Interviewer: The target is a muconolactone isomerase domain-containing protein from Bacteria.

Target sequence: MILLGISKYPMQSAKEVAKRVMEIPRLPDNIKGKGNYAYTTKEGSVGLVIYEFDSSKADEAIEQINGAYWRFYDVPGLSYELIHCSKARDAAKRFLELS

Starting binder sequence: SEKEELIELIRALAKKFIKIMAKLLGLSKKEEKKLEKKLKNAKTPKELIKAVNAIIKALGKAVKASKDNPEAEFWYDGYSFYFTILLARLKAMQ

Predicted structure:
């Protein structure tokens, strides 16, 4: 199962984000970090993280990942989303089955 | 000061980066201490920027050499981004 973590914050919050990042523990053994990407715009920084975990333990994994993002809840201007995703091949296969 | 505060943040982040990466890559205590010494020996802001960039480069080579170590790659990518932001700010204060 794939979960995307998207975070956005203004550049004036970058130092506080860096301080909070040092408090994030390593990922639990049941969660794999598959990608860690970032970019900067005029509006601020955007982080994109890809997590993978066993679907049979999805509730636990989602709770742990959300707990990591909750560490940033009071950083000025920061927002985040957690998005469930399928591999494109699997999404396309389901679409063909429905059509 | 704002500059001194930024310098201390960069040092703390670099210490944490070395610890995490040494564990994930299985670096020896000697290798880890060598990286920590680069950080300790940096006395000026310019020396700190050079030391941190050298640490990033050394750990990046170790990540590539480890081949199939996706956890090390994940954390290397994450920490490298924050150094890009913070070092650019420190350089702009020179």

Nothing here has been measured in a lab: the structures are predicted, and each effect is called from how a structure prediction model scores the interface. Round one is Lys16Ile. What does that lysine do?

Designer: Lys16 sits on the binder's first helix and packs on the target's Met22. The swap trades a long, charged chain for a shorter, greasy one. Lys16Ile scores below the starting design, so the template keeps its lysine. The model finds no settled position for Ile16. Perhaps the shorter side chain reaches Met22 less well, but the contacts alone don't prove it.

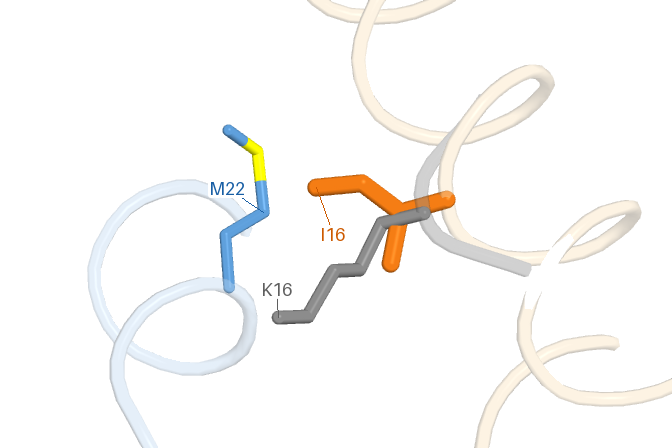
Lys16Ile beside the target's Met22, with the old side chain in gray, the new one in orange and target residues in blue. Dashes in these pictures mark polar contacts in a single prediction; the text goes by what most predictions agree on, which may be fewer bonds.

Interviewer: Round two moves to the other end of the binder, with Arg89Gln. What is at stake there?

Designer: Arg89 is on the binder's last helix, helix 4. Its side chain hydrogen-bonds to the backbone of the target's Met11, but its positive charge also lies close to the target's Lys15, which is positive too. The glutamine version is predicted to bind more tightly and becomes the template. Gln89 touches Met11, Ala14 and Lys15 only lightly, so the gain doesn't come from a stronger grip at this position. A likely reason is that removing the arginine's charge ends its repulsion with Lys15.

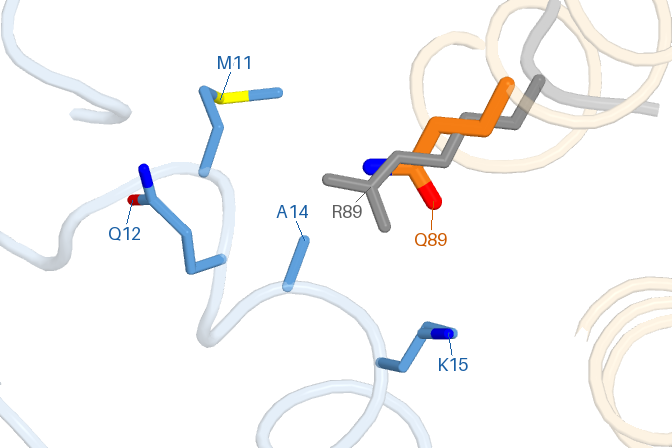
Arg89Gln near the target's Met11, Gln12, Ala14 and Lys15.

Interviewer: Next comes a pair, Leu13Tyr + Phe81Glu. What do the old residues hold?

Designer: Leu13, on helix 1, packs on the target's Met22. Phe81, on helix 4, packs on the target's Ala38, Thr40 and Ser45. Together, the swaps are predicted to be neutral, and the template stays put. Tyr13 reaches further than leucine did, covering the target's Ala18 and Val21 as well as Met22. Glu81 keeps Ala38 and hydrogen-bonds to Ser45, but gives up Thr40. One change may be offsetting the other, though the pair can't show that.

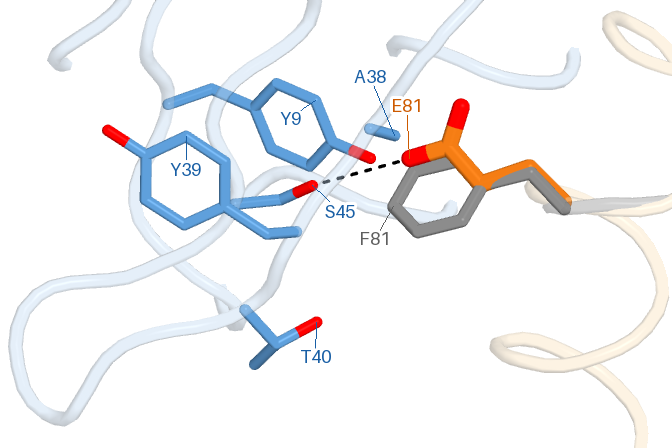
Phe81Glu beside the target's Tyr9, Ala38, Tyr39, Thr40 and Ser45.

Interviewer: Round four is a single swap, Tyr82Ile. Does the binder need that ring?

Designer: Tyr82 lies on helix 4 and packs on the target's Val17 and Val21. Replacing it with isoleucine keeps a greasy side chain but loses the ring. The result scores about level with the template, which therefore keeps its tyrosine. Ile82 packs on the target's Ala18 instead of the two valines. Elsewhere, binder residues Phe74, Trp75 and Leu86 pick up Tyr51, Ile24 and Ala14 of the target, which may make up for the smaller side chain.

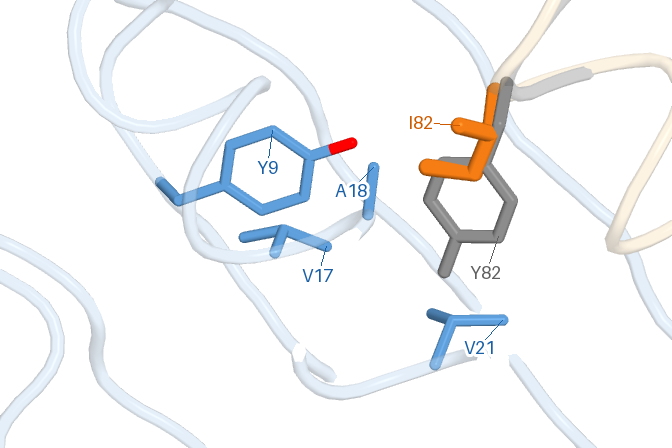
Tyr82Ile near the target's Tyr9, Val17, Ala18 and Val21.

Interviewer: Position 13 returns in round five, as Leu13Phe + Ala88Ser. What is there to begin with?

Designer: Leu13 still has only the target's Met22, while Ala88, on helix 4, has no steady contact with the target. This pair is predicted to be beneficial, and both swaps go into the template. Phe13 packs on Ala18, Val21 and Met22, probably because its larger ring covers more of that greasy patch. Ser88 still touches nothing steadily. Even so, the two swaps arrive together, so the gain can't be assigned to the phenylalanine alone.

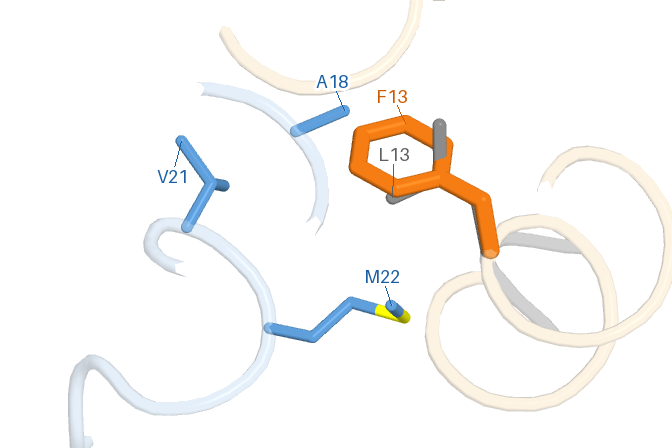
Leu13Phe against the target's Ala18, Val21 and Met22.

Interviewer: So the template now has Phe13. Round six tries Phe13Met + Tyr79Asp. What does Tyr79 add?

Designer: Tyr79 is on helix 4 and packs on the target's Val21, one of the residues Phe13 also covers. Both swaps therefore bear on the same patch. The pair is predicted to bind far more weakly, and the template is unchanged. Met13 keeps only Met22, and Asp79 has no steady contact. A negative charge is a poor match for a valine, which may be part of the trouble, but the round doesn't separate the two swaps.

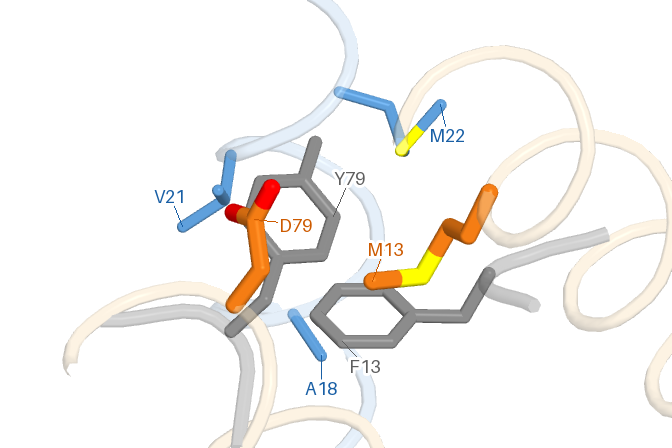
Phe13Met and Tyr79Asp near the target's Ala18, Val21 and Met22.

Interviewer: Round seven is Leu9Phe alone. Could a bigger side chain help there too?

Designer: Leu9 sits on helix 1, packing on the target's Lys15 and Lys19. Leu9Phe scores far below the template, so leucine stays. Yet Phe9 touches more than leucine did: Lys15, Ala18, Lys19 and Met22. The cost shows up in its neighbors. Leu6 loses Lys15, Ala12 loses Met22 and Phe13 loses Val21. The likeliest reading is that the ring is too big for this spot and crowds them out.

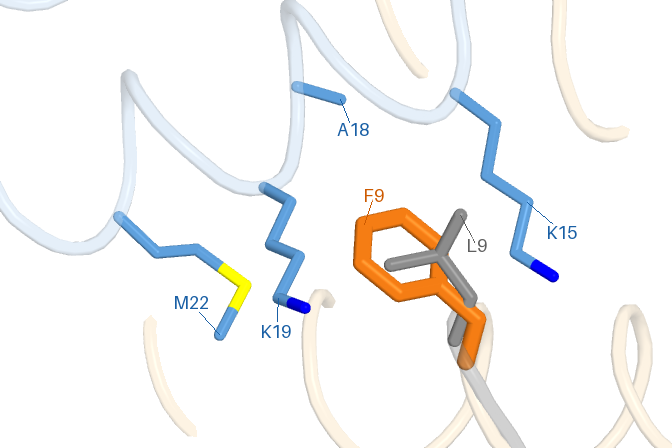
Leu9Phe beside the target's Lys15, Ala18, Lys19 and Met22.

Interviewer: What about trimming instead, with Leu6Val + Asp77Ser in round eight?

Designer: Leu6, near the start of helix 1, packs on the target's Lys15. Asp77, on helix 4, makes only slight contact with the target's Asn36. The pair is predicted to be deleterious, and neither swap is kept. Val6 grazes Lys15 where leucine packed on it, which fits its shorter side chain. Ser77 is as loosely placed as the aspartate was. Leu86 also loses its contact with Lys15. The blame can't be divided with certainty.

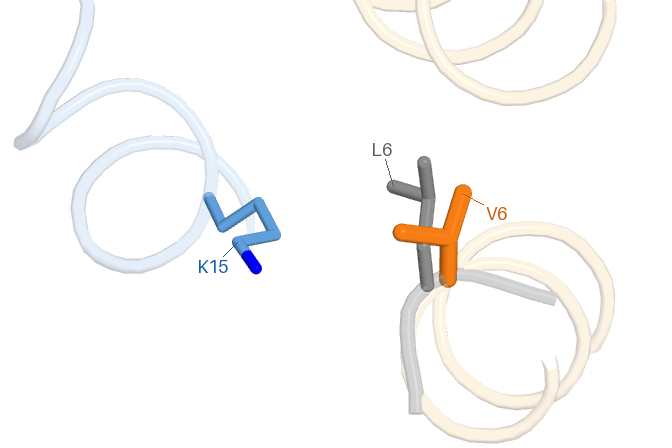
Leu6Val near the target's Lys15.

Interviewer: Round nine changes two helix 1 positions, Leu9Met + Phe13Arg. What do they cover at this stage?

Designer: Leu9 packs on the target's Lys15 and Lys19, and Phe13 on Ala18, Val21 and Met22. This combination is predicted to bind far more weakly, leaving the template as it was. The model can't place either new side chain with confidence. Arginine brings a positive charge to a greasy patch with lysines nearby, a plausible reason for the drop, although Met9 may contribute.

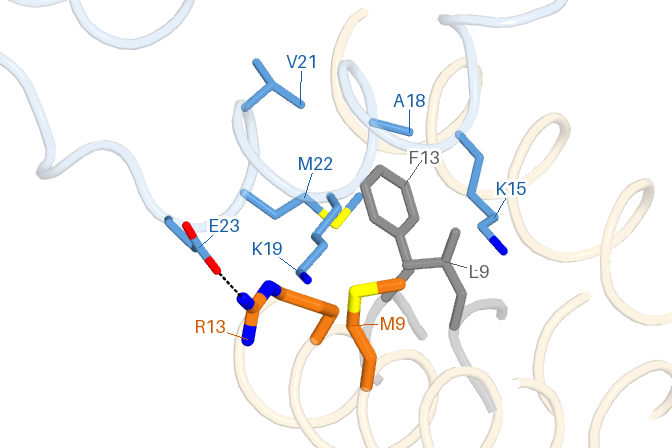
Leu9Met and Phe13Arg near the target's Lys15, Ala18, Lys19, Val21, Met22 and Glu23.

Interviewer: Round ten keeps a ring at position 13: Phe13Tyr + Glu71Arg. What is Glu71's role?

Designer: Glu71 is on helix 4 and forms a salt bridge with the target's Arg26. Phe13 still covers Ala18, Val21 and Met22. The double swap scores far below the template and is dropped. Neither Tyr13 nor Arg71 settles into a reliable position. Arg71 would set positive against positive at Arg26, a likely source of harm. Tyrosine at 13 was tolerated in round three, beside a different partner swap, so this result doesn't condemn it.

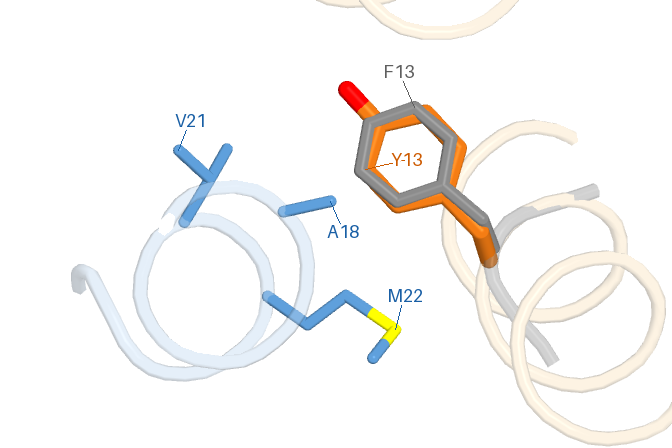
Phe13Tyr near the target's Ala18, Val21 and Met22.

Interviewer: Then Leu86His, on its own. What surrounds that leucine?

Designer: Leu86 sits on helix 4 and packs on two target residues, Lys15 and Ala18. With histidine there, binding is predicted to be far weaker, and the template keeps Leu86. No dependable placement emerges for His86. The probable reason is polarity: histidine is a poorer partner than leucine for a greasy surface.

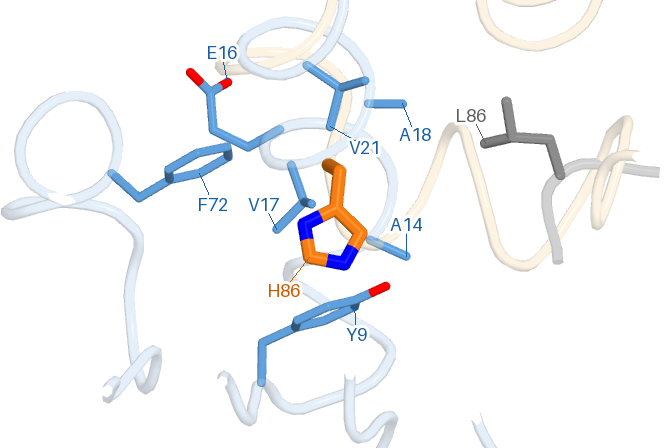
Leu86His, laid onto the earlier design's pose, near the target's Tyr9, Ala14, Glu16, Val17, Ala18, Val21 and Phe72.

Interviewer: Round twelve is Ala12Pro + Trp75Tyr. A proline in helix 1 sounds risky. What do the old residues do?

Designer: Ala12 packs on the target's Met22, and Trp75, on helix 4, packs on Pro25 and Arg26. The pair is predicted to be beneficial, and both swaps are carried forward. Pro12 only brushes Met22. Tyr75 keeps Arg26, and its side chain hydrogen-bonds to the backbone of Leu27, something tyrosine's polar hydroxyl may make possible. Elsewhere, Glu5 gains a salt bridge with the target's Lys15. Which swap matters more remains open.

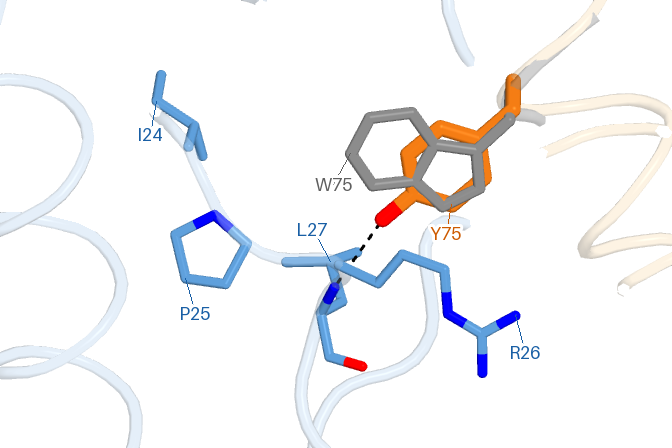
Trp75Tyr near the target's Ile24, Pro25, Arg26 and Leu27.

Interviewer: Round thirteen makes three swaps on helix 4: Phe74Ala + Tyr75Glu + Gln89Asp. What is being replaced?

Designer: Phe74 has the broadest contact in the binder, packing on the target's Leu27, Gly33, Gly35, Asn36 and Val49, while its backbone hydrogen-bonds to Asn36. Tyr75 holds Arg26 and the Leu27 backbone, and Gln89's side chain now hydrogen-bonds to the Met11 backbone. The trio scores far below the template and is rejected. None of the three new residues is placed with confidence. Alanine is much smaller than phenylalanine, so lost packing is a fair suspicion, but the three effects can't be separated.

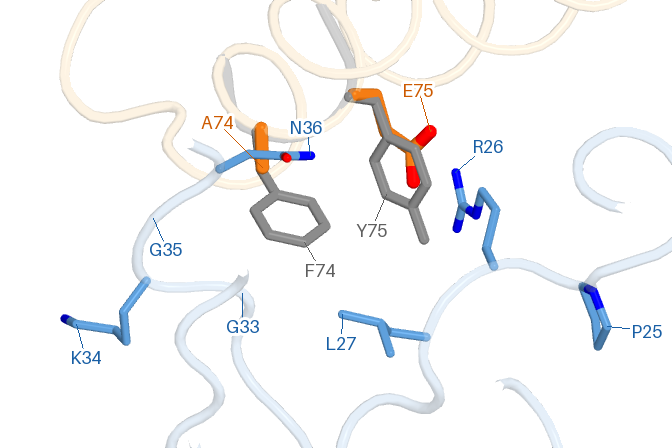
Phe74Ala and Tyr75Glu, laid onto the earlier design's pose, near the target's Pro25, Arg26, Leu27, Gly33, Lys34, Gly35 and Asn36.

Interviewer: Round fourteen tests Phe74 again, in Leu9Ala + Phe74Lys. Has Leu9's role changed?

Designer: Slightly: it now packs on the target's Ala18 as well as Lys15 and Lys19. Phe74 keeps its broad contact. The two swaps together are predicted to be strongly deleterious, and the template holds. Neither Ala9 nor Lys74 finds a clear place. Both positions lose greasy bulk, and Lys74 adds a positive charge near the target's Lys34, so either could be to blame.

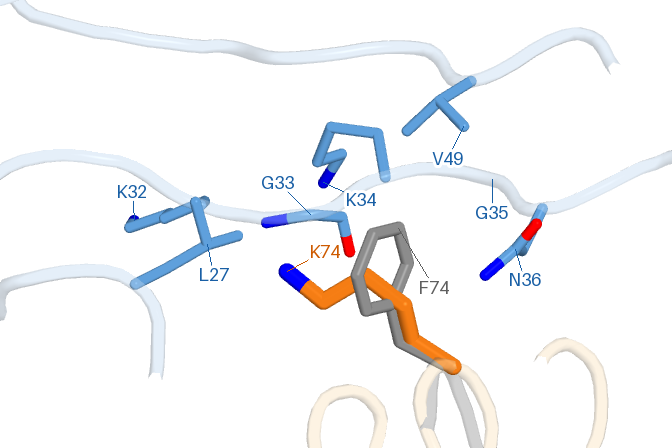
Phe74Lys, laid onto the earlier design's pose, near the target's Leu27, Lys32, Gly33, Lys34, Gly35, Asn36 and Val49.

Interviewer: Round fifteen is another trio, Lys16Asn + Lys23Glu + Pro70Glu. Where do these sit?

Designer: The first two are on helix 1. Lys16's side chain hydrogen-bonds to the backbone of the target's Met22, and Lys23 sits close to Arg26, positive near positive. Pro70, on helix 4, has no steady contact. The trio is predicted to bind more tightly, and all three swaps enter the template. Asn16 packs on Met22, Glu23 forms a salt bridge with Arg26, and Glu70 forms one with Lys34. Opposite charges now face each other at two places, the likeliest explanation, though no single swap can claim the gain.

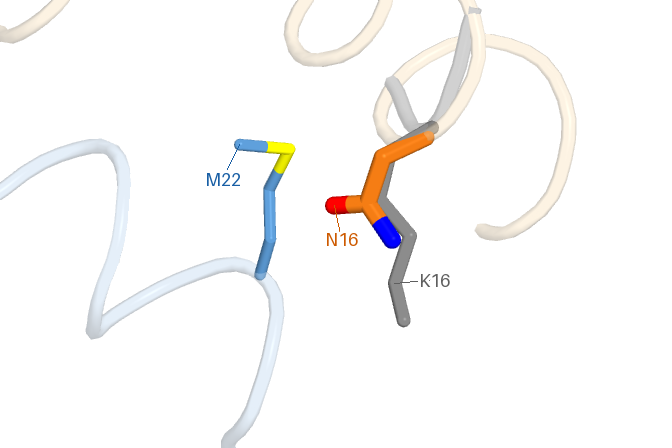
Lys16Asn beside the target's Met22.

Interviewer: Round sixteen is Glu70Met + Phe74Pro. What would the template give up?

Designer: Glu70 has its salt bridge with the target's Lys34, and Phe74 its wide packing. The pair scores far below the template, which stays unchanged. Met70 only skims Gly33. Pro74 keeps that glycine and the backbone hydrogen bond to Asn36, but loses the rest of the packing. Losing both a charge pair and a large ring is a reasonable explanation, with the shares unknown.

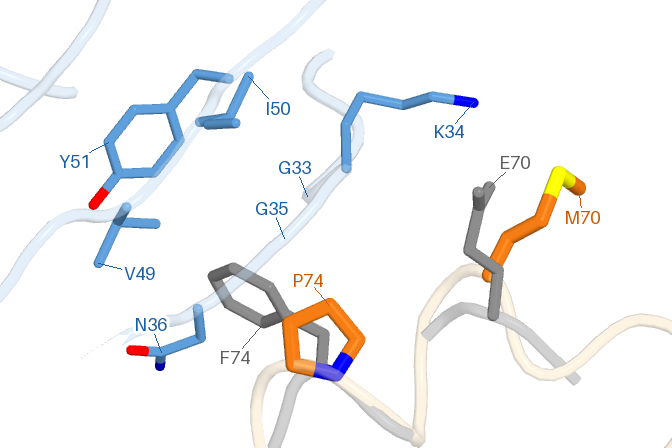
Glu70Met and Phe74Pro near the target's Gly33, Lys34, Gly35, Asn36, Val49, Ile50 and Tyr51.

Interviewer: Which design comes out on top, then?

Designer: The template from round fifteen, which is predicted to bind far more tightly than the starting design. It carries Ala12Pro, Leu13Phe, Lys16Asn, Lys23Glu, Pro70Glu, Trp75Tyr, Ala88Ser and Arg89Gln.

Final binder sequence: SEKEELIELIRPFAKNFIKIMAELLGLSKKEEKKLEKKLKNAKTPKELIKAVNAIIKALGKAVKASKDNEEAEFYYDGYSFYFTILLSQLKAMQ

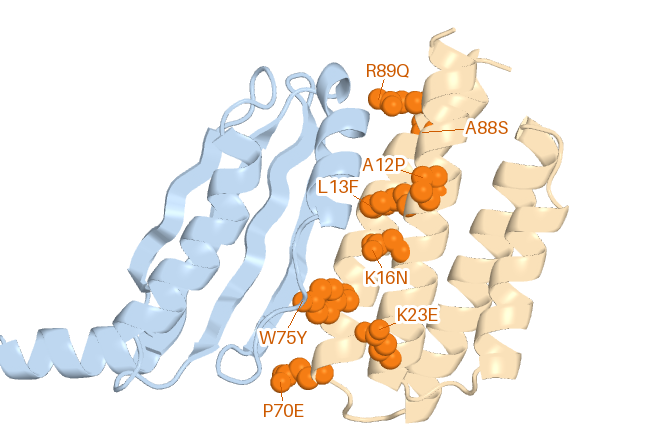
The whole final complex, with the target in pale blue, the binder in pale orange and the side chains that differ from the start as orange spheres.

Interviewer: What does this target want from a binder?

Designer: The predictions favor greasy packing at the core, with negative charges around it. Position 74 wants a large aromatic: alanine, lysine and proline all come with steep drops, though always alongside other swaps. Positions 9 and 86 want leucine, since phenylalanine at 9 and histidine at 86 each do badly alone. Position 13 seems to suit phenylalanine over the target's Ala18, Val21 and Met22, while position 82 accepts either tyrosine or isoleucine.

Around that core, the target's Lys15, Arg26 and Lys34 favor acidic partners, as at binder positions 5, 23, 70 and 71. At 89, neutral glutamine beats arginine. At 75, tyrosine looks suitable, but it arrived together with Pro12.

What to avoid is positive charge facing those target residues, polar or shrunken side chains in the greasy core, and extra bulk at position 9. The clearest lessons come from the single swaps at 9, 16, 82, 86 and 89. The rest are inferences from combinations, and whether any of these designs really binds is still unknown.